A review of minibinder designs against TsaE

The target was the tRNA threonylcarbamoyladenosine biosynthesis protein TsaE from Candidatus Rokubacteria bacterium.

Target sequence: MSSRRSPRRSRGSVATTTELRTTSAEQTEAAGERLAAALGPGDVVALVGELGAGKTCFIQGLVRGLGATTRATSPTFVLINQYRGRVPIYHVDAYRTQSLGELFDIGVAELLSSDGVTIVEWAEMLLPLLPSGTIEVRIAGVGDEPRTITMRRLDLAR

Starting binder sequence: MRKVSKKERNRFLKEMAYFLDGRVNPELFRIPLHPDGRLEVEVYSTSDEEENEQLERIEESIIEKYREFIEEVEREEREAQ

Here is the predicted structure of the unmutated complex.
């Protein structure tokens, strides 16, 4: 017997959340670059937010901060891009998928326990299946508004 | 509590991907992949009691599916010996 009924808890009741405010694409990219310093093999970063919130901008900072010389672009049609920094970097874009099953058919499960850093853009439908310790990055704001970026580790345990 | 291999974990998560498709608000539950190979089911409470009841039913289904999965894996191990 390896599964137990989990205790009920409110969203975010035990999590530590970091919050940032950015007022430009450059600041949003810099926030991603700073987060990259805490990342290593096996880590997953999940980006959540509306179209135009700055997810790809944040990811460009992450990929640069991991040491890649190739600038990140959204892999919308191919679903997965790879970059090479100090570790392999896997960039998954779930925007066009309508089914969790289809994502897993193409091998997303292997990327969630990889030898590098996996970045999931448009991660909302994948959230239930992302590994413990995944860093969730939520970006709120669009257009000319400042962005509020909140970051937390999922299933934070001591 | 039985640890699962990476392949077994990925197999179960794929089953869950198909089961969960379109059923629940994805922000209200988790099936975390722990680094040591454990699988757990976590459900978050909301202020909406009806939603909490639906989540409880889904949680029960996930737990039963996980139990069945572990039994299948254990049977496969015995048959391979």
């Amino acid at each position: 017997m390896s599964s137990r009924r989990s205790p009920r808890r409110s969203r975010g009741s035990v999590a530590t959340t970091t919050e940032l405010r950015t007022t430009s694409a450059e600041q949003t990219e810099a926030a991603g670059e700073r987060l990259a310093a805490a990342l290593g093999p096996g880590d997953v970063v999940a980006l959540v937010g509306e179209l135009g919130a700055g997810k790809t901008c944040f990811i460009q900072g992450l990929v640069r901060g991991l040491g890649a010389t190739t600038r990140a672009t959204s892999p919308t049609f191919v679903l997965i891009n790879q970059y090479r920094g100090r570790v392999p970097i896997y960039h998954v874009d779930a925007y066009r998928t309508q089914s969790l099953g289809e994502l897993f058919d193409i091998g997303v499960a292997e990327l969630l326990s990889s030898d590098g850093v996996t970045i999931v853009e448009w991660a909302e439908m994948l959230l239930p299946l992302l590994p413990s310790g995944t860093i969730e990055v939520r970006i709120a704001g669009v257009g000319d508004e400042p962005r509020t970026i909140t970051m937390r580790r999922l299933d934070l345990a001591r | 509590m039985r640890k699962v291999s990476k392949k077994e974990r990925n197999r179960f998560l794929k089953e869950m991907a198909y089961f969960l498709d379109g059923r629940v608000n994805p922000e209200l539950f988790r099936i975390p992949l722990h680094p040591d190979g454990r699988l757990e089911v976590e459900v978050y409470s909301t202020s909406d009691e009806e939603e909490n009841e639906q989540l409880e039913r889904i949680e029960e289904s996930i737990i039963e599916k996980y139990r069945e999965f572990i039994e299948e894996v254990e049977r496969e191990e015995r048959e391979a010996q």

All structures and outcomes here were predicted by computation, and none was measured.

The first trial swapped the binder's alanine 17 to leucine, glutamate 27 to asparagine and glutamate 59 to valine. Predicted association was strongly disfavored relative to the starting design, which remained the incumbent. In the first helix, Leu17 kept alanine's contacts with the target's Leu100 and Phe104 and reached Leu129, but the binder shifted. Losing the two glutamates removed salt bridges to the target's Arg8, Arg11 and Arg138. Either crowding or lost charge pairing could explain the decline.

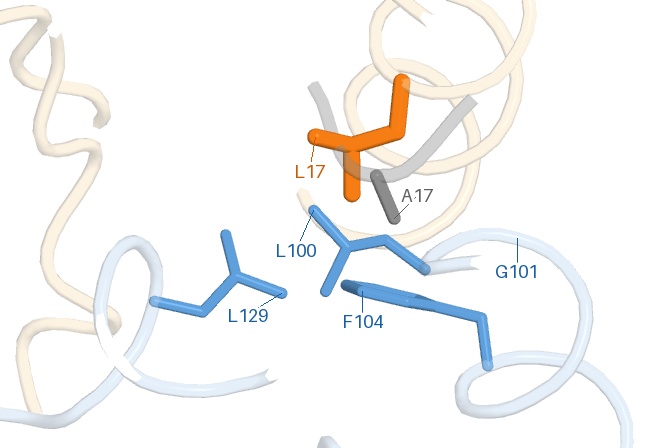
Alanine 17 to leucine beside the target's Leu100, Gly101, Phe104 and Leu129, with the old side chain gray, the new one orange and target residues blue. Throughout, dashed lines are the polar contacts of just the one model drawn; a bond that most other predictions lack is treated as absent in the text.

The second trial changed arginine 30 to phenylalanine in the binder's first strand. The interaction was predicted to be essentially unaffected, and the swap was not kept. Arginine had hydrogen-bonded to the target backbone at Leu127 and Leu130 and paired with Asp155. The ring instead lay against the target's Leu154, Asp155 and Leu156, so added packing may have offset the lost polar bonds.

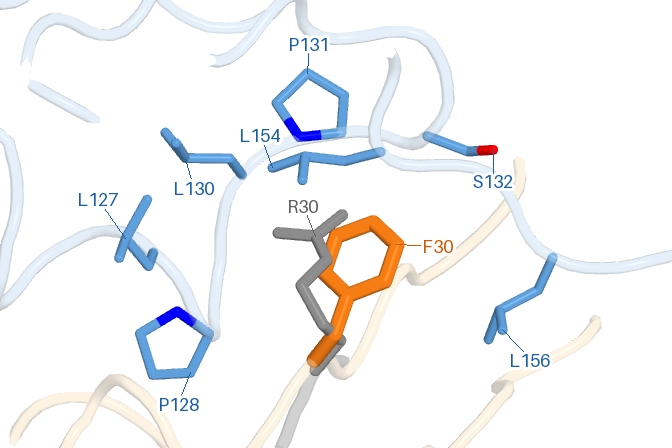
Arginine 30 to phenylalanine, with the target's Leu127, Leu130, Leu154 and Leu156 among the residues shown.

The third trial combined leucine 39 to phenylalanine with glutamate 42 to lysine, both in the second strand. The pair left predicted binding about where it was and was dropped. Neither residue at 39 held a steady contact. Lys42 turned a likely repulsion from the target's Asp155 into a salt bridge but gave up the bridge to its Arg9, plausibly an even exchange.

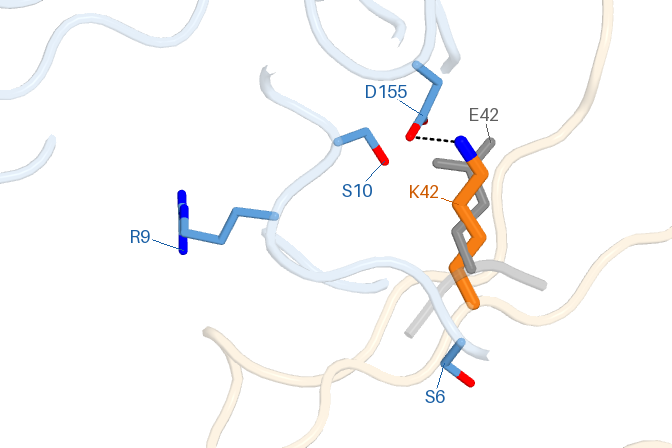
Glutamate 42 to lysine near the target's Ser6, Arg9, Ser10 and Asp155.

The fourth trial made two swaps, proline 32 to glutamine and glutamate 59 to tyrosine. This variant was predicted to bind better and became the incumbent. Proline in the first strand had only grazed the target, whereas glutamine, which can donate hydrogen bonds, bonded to the target backbone at Leu130 and Ser132 and rested against Pro131. In the second helix, Tyr59 traded a salt bridge with the target's Arg8 for packing on Arg5. The new hydrogen bonds were a plausible source of the gain, though neither swap was tested alone.

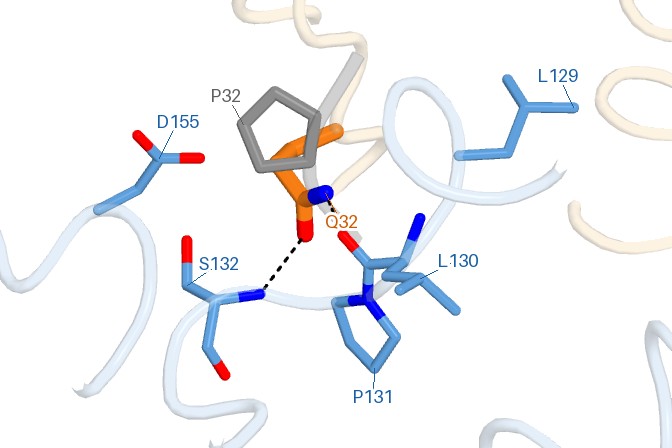
Proline 32 to glutamine beside the target's Leu129 through Ser132 and Asp155.

The fifth trial swapped tyrosine 18 to histidine, glutamate 27 to tyrosine and glutamine 54 to arginine. Predicted association was favored over the incumbent, and all three were carried forward. His18 preserved the hydrogen bond to the target's Asp105, and position 54 had no steady contact before or after. In the binder's loop, Glu27 had paired with the target's Arg11 and Arg138 but sat near its Glu136. Tyrosine removed that like-charge approach, hydrogen-bonded to Arg138 and packed on Leu127. It seemed the likeliest contributor, although the binder's Met16 and Leu20 also gained contact with the target's Leu129.

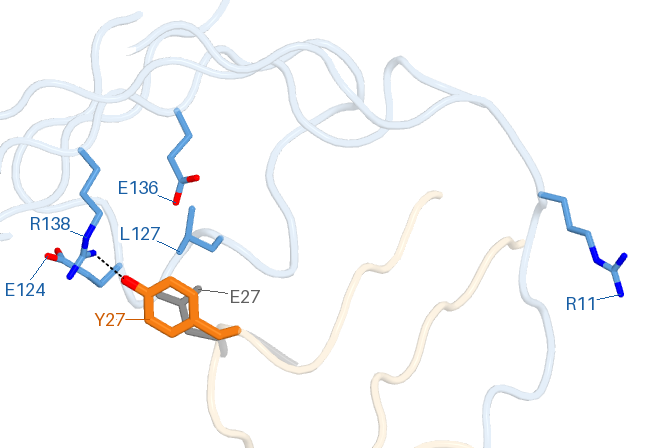
Glutamate 27 to tyrosine among the target's Arg11, Glu124, Leu127, Glu136 and Arg138.

The sixth trial combined aspartate 21 to asparagine, isoleucine 31 to glutamate and valine 43 to isoleucine. The interaction was predicted to be heavily disfavored, and the incumbent stood. The variant could not be placed reliably, leaving only the old contacts to reason from. Asp21 had hydrogen-bonded to the target's Ser99 and the backbone of Leu100 and Gly101, at a helix start where negative charge is generally welcome. Ile31 had packed on the target's Leu129, an unpromising neighbor for a carboxylate. Val43 had made only glancing contact, making the other two swaps the stronger suspects.

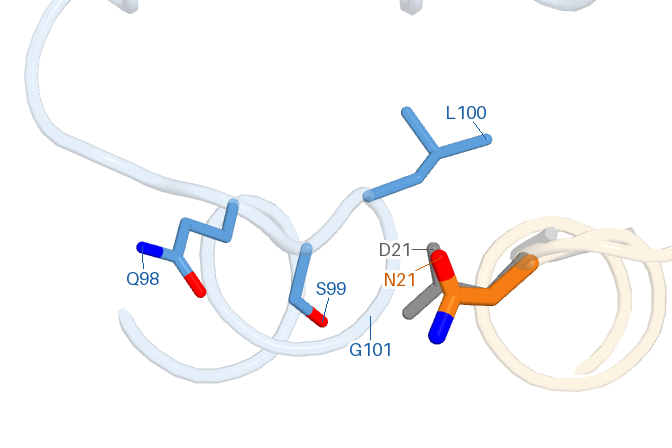
Aspartate 21 to asparagine, laid onto the earlier design's pose, beside the target's Gln98, Ser99, Leu100 and Gly101.

The seventh trial changed only leucine 39 to threonine. It weakened the predicted interaction and was discarded. Leucine had no steady target contact, and threonine merely brushed the target's Ser2, so local contacts did not explain the result. Elsewhere, the binder's Met16 lost the target's Leu129 and Tyr27 lost its bond to Arg138. Since phenylalanine had been tolerated at 39, a large hydrophobic residue may support the binder's own fold.

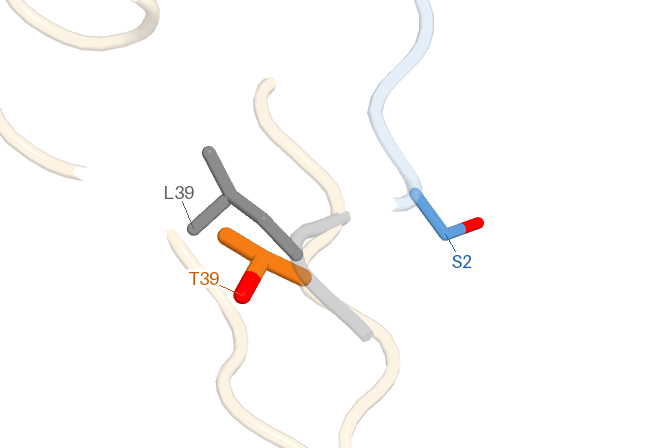
Leucine 39 to threonine near the target's Ser2.

The eighth trial swapped lysine 14 to threonine, arginine 38 to leucine and glutamate 42 to leucine. The variant was expected to bind about as well as the incumbent and was not adopted. Thr14 still touched the target's Phe104 but lost the salt bridge to Asp105. Both leucines found packing along the target's N-terminal stretch, and Leu42 also reached its Leu156 while removing the like charge near Asp155. Gains and losses may have canceled.

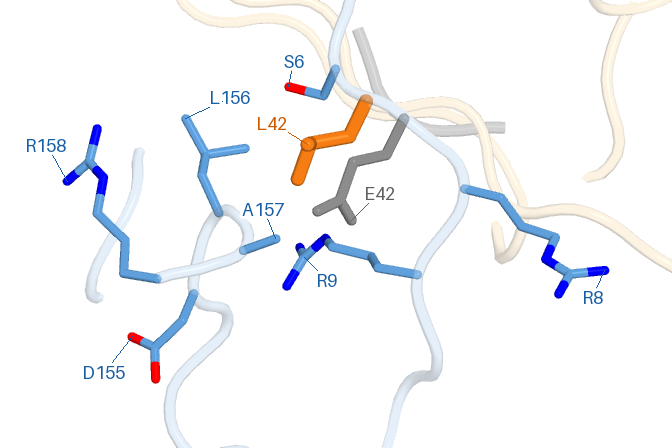
Glutamate 42 to leucine near the target's Ser6, Arg8, Arg9 and Asp155 through Arg158.

The ninth trial shortened glutamine 32 to asparagine. Predicted association was on par with the incumbent, so glutamine stayed. Both amides hydrogen-bonded to the backbone of the target's Ser132. Asparagine added bonds to that serine's side chain and to Asp155 without evident benefit, suggesting that either amide length could serve here.

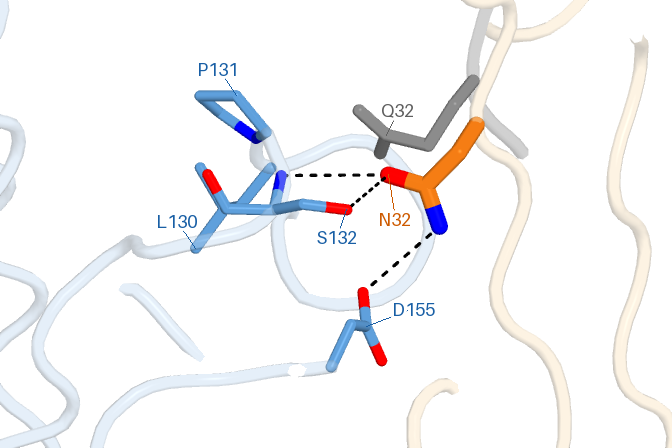
Glutamine 32 to asparagine beside the target's Leu130, Pro131, Ser132 and Asp155.

The tenth trial changed phenylalanine 29 to isoleucine in the first strand. The predicted interaction was favored, and this variant became the incumbent. Phenylalanine had hardly reached the target's Pro128, whereas isoleucine packed against it, and the binder's Gln32 settled against the target's Ser132. The gain belonged to this one swap, perhaps because a compact, beta-branched side chain suited both the strand and the proline surface.

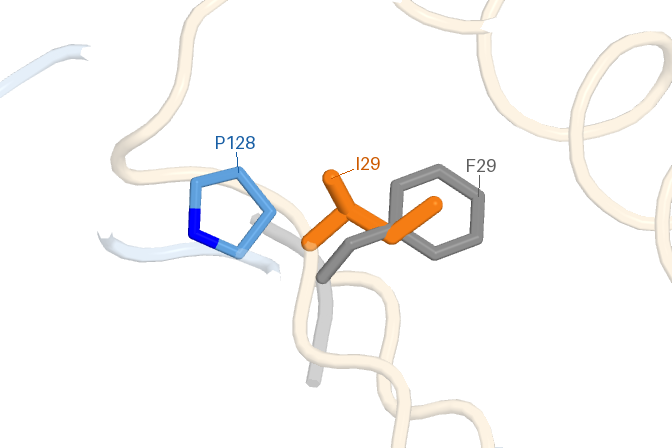
Phenylalanine 29 to isoleucine beside the target's Pro128.

The eleventh trial swapped leucine 13 to methionine in the first helix. Predicted binding was largely unchanged, and leucine was retained. The binder shifted, and methionine packed on the target's Leu129 where leucine had met Phe104. One hydrophobic contact apparently substituted for another.

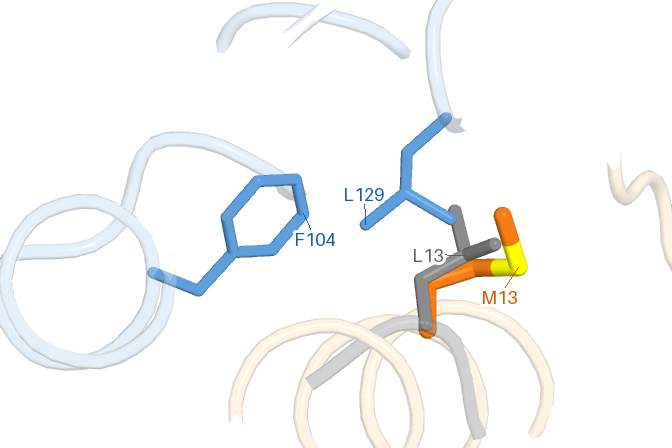
Leucine 13 to methionine with the target's Phe104 and Leu129.

The twelfth trial combined arginine 38 to tyrosine, serine 45 to glycine and isoleucine 63 to valine. The variant was modelled as binding much the same, and none of the swaps was kept. Tyr38 removed a like charge near the target's Arg158, but none of the new residues made steady contact, and the binder's Leu13 slipped off the target's Phe104. These positions appeared peripheral to the interface.

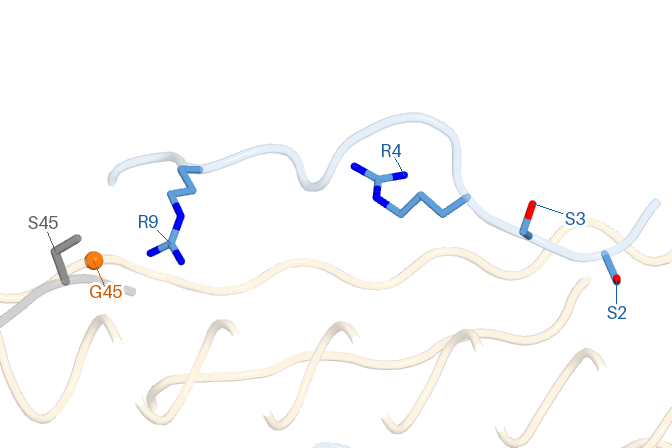
Serine 45 to glycine near the target's Ser2, Ser3, Arg4 and Arg9.

The thirteenth trial changed valine 43 to aspartate. Predicted association was level with the incumbent, which stayed in place. Valine had no steady partner, while aspartate formed a salt bridge with the target's Arg5 in a shifted pose. The target's N-terminal stretch kept changing partners between designs and may be too mobile for such a bridge to add much.

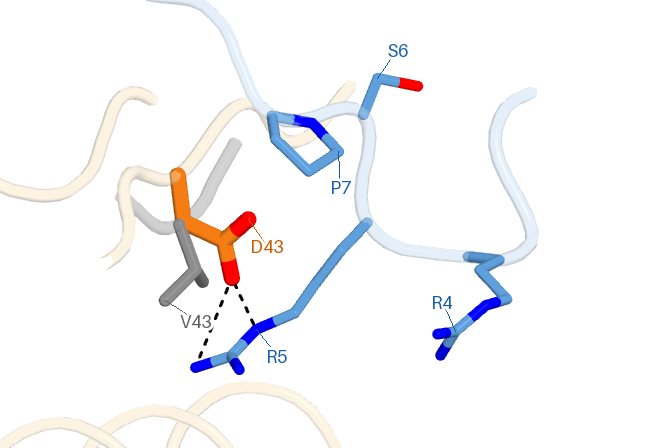
Valine 43 to aspartate beside the target's Arg4, Arg5, Ser6 and Pro7.

The fourteenth trial swapped leucine 20 to phenylalanine, tyrosine 27 to lysine and valine 43 to aspartate. The predicted interaction was disfavored, and the set was rejected. Phe20 reached the target's Leu100 and Pro128 as well as Leu129, but the pose moved, and the binder's Met16 and Ile29 lost their packing. Lys27 gave up tyrosine's contacts with the target's Leu127 and Arg138. Asp43, now paired with the target's Arg9, had been neutral alone, which pointed toward bulk at 20 or the loss of Tyr27.

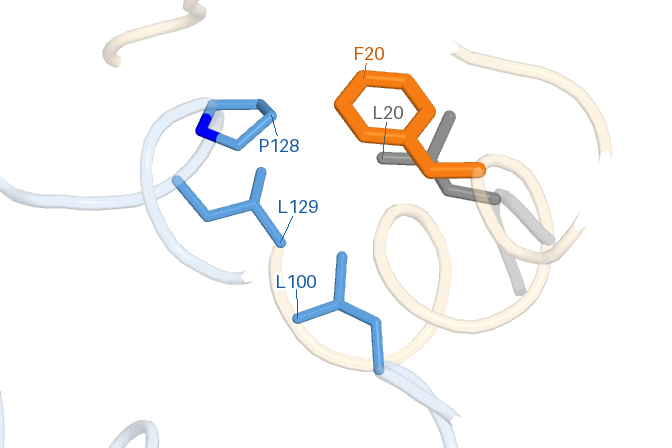
Leucine 20 to phenylalanine among the target's Leu100, Pro128 and Leu129.

The fifteenth trial combined lysine 14 to leucine, alanine 17 to phenylalanine and tyrosine 27 to leucine. It greatly weakened the predicted interaction and was discarded. No dependable pose emerged. Leucines could reproduce neither Lys14's salt bridge to the target's Asp105 nor Tyr27's hydrogen bond to its Arg138, though the bridge had been lost without net harm in the eighth trial. Ala17 had fitted against the target's Leu100 and Phe104, where a ring may not have had room. Both enlargements at 17 fared badly, but each came with a swap at 27, so the cause remained open.

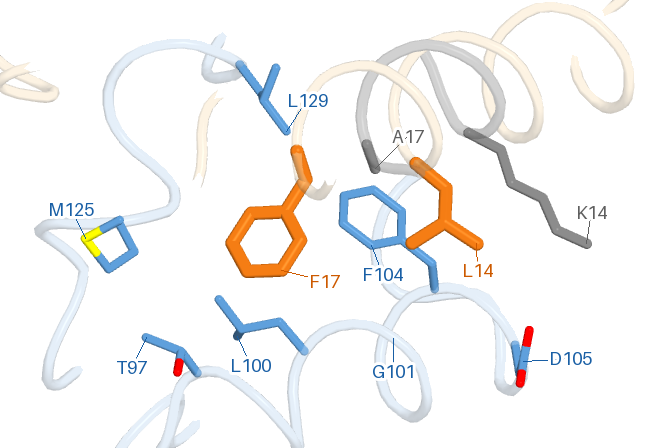
Alanine 17 to phenylalanine and lysine 14 to leucine, with target residues including Leu100, Gly101, Phe104 and Asp105.

The sixteenth trial swapped leucine 13 to asparagine and arginine 30 to glutamate. The variant was predicted to bind far worse and was not kept. In a shifted pose, Asn13 still met the target's Phe104, but with a polar group. Glu30 lost the hydrogen bonds to the target backbone at Leu127 and Leu130 and moved from Leu154 to Leu156. Phe30 had lost those bonds harmlessly, so the likelier problems were polarity at 13 or an acid near the target's backbone carbonyls.

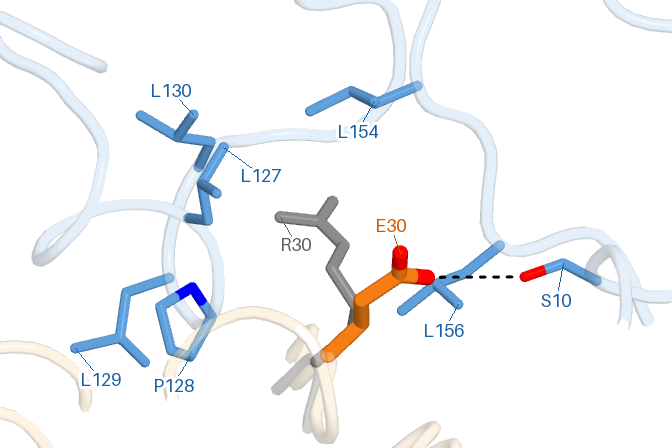
Arginine 30 to glutamate near the target's Ser10, Leu127 through Leu130, Leu154 and Leu156.

The best design was the one from the tenth trial, carrying His18, Tyr27, Ile29, Gln32, Arg54 and Tyr59. It was predicted to bind far better than the start, with a confidently modelled interface, although Arg54 and Tyr59 held no steady target contact in it.

Final binder sequence: MRKVSKKERNRFLKEMAHFLDGRVNPYLIRIQLHPDGRLEVEVYSTSDEEENERLERIYESIIEKYREFIEEVEREEREAQ

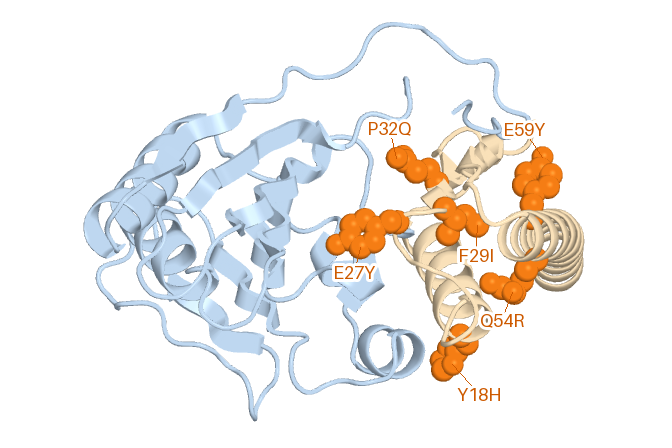
The final complex, with the target pale blue, the binder pale orange and side chains that differ from the start as orange spheres.

Overall, the predictions favored a binder helix covering the target's Leu100, Phe104 and Leu129, with leucine or methionine at 13, Met16, a small Ala17 and Leu20. Around that patch, the best design used His18 against the target's Asp105 and Asp21 against Ser99 through Gly101, while Lys14 appeared replaceable. Along the target's Leu127 through Ser132, the predictions favored Tyr27, which also reached Arg138, then isoleucine at 29, arginine or phenylalanine at 30, a hydrophobic Ile31 with its backbone bonded to the target's Pro128, and an amide at 32.

The predictions argued against threonine at 39 and, less firmly because the swaps came in groups, against enlarging 17 or 20, replacing Asp21 or Tyr27, making 13 polar, or putting an acid at 30 or 31. Extra contacts from the binder's second strand to the target's N-terminal stretch brought no clear predicted gain in their own right.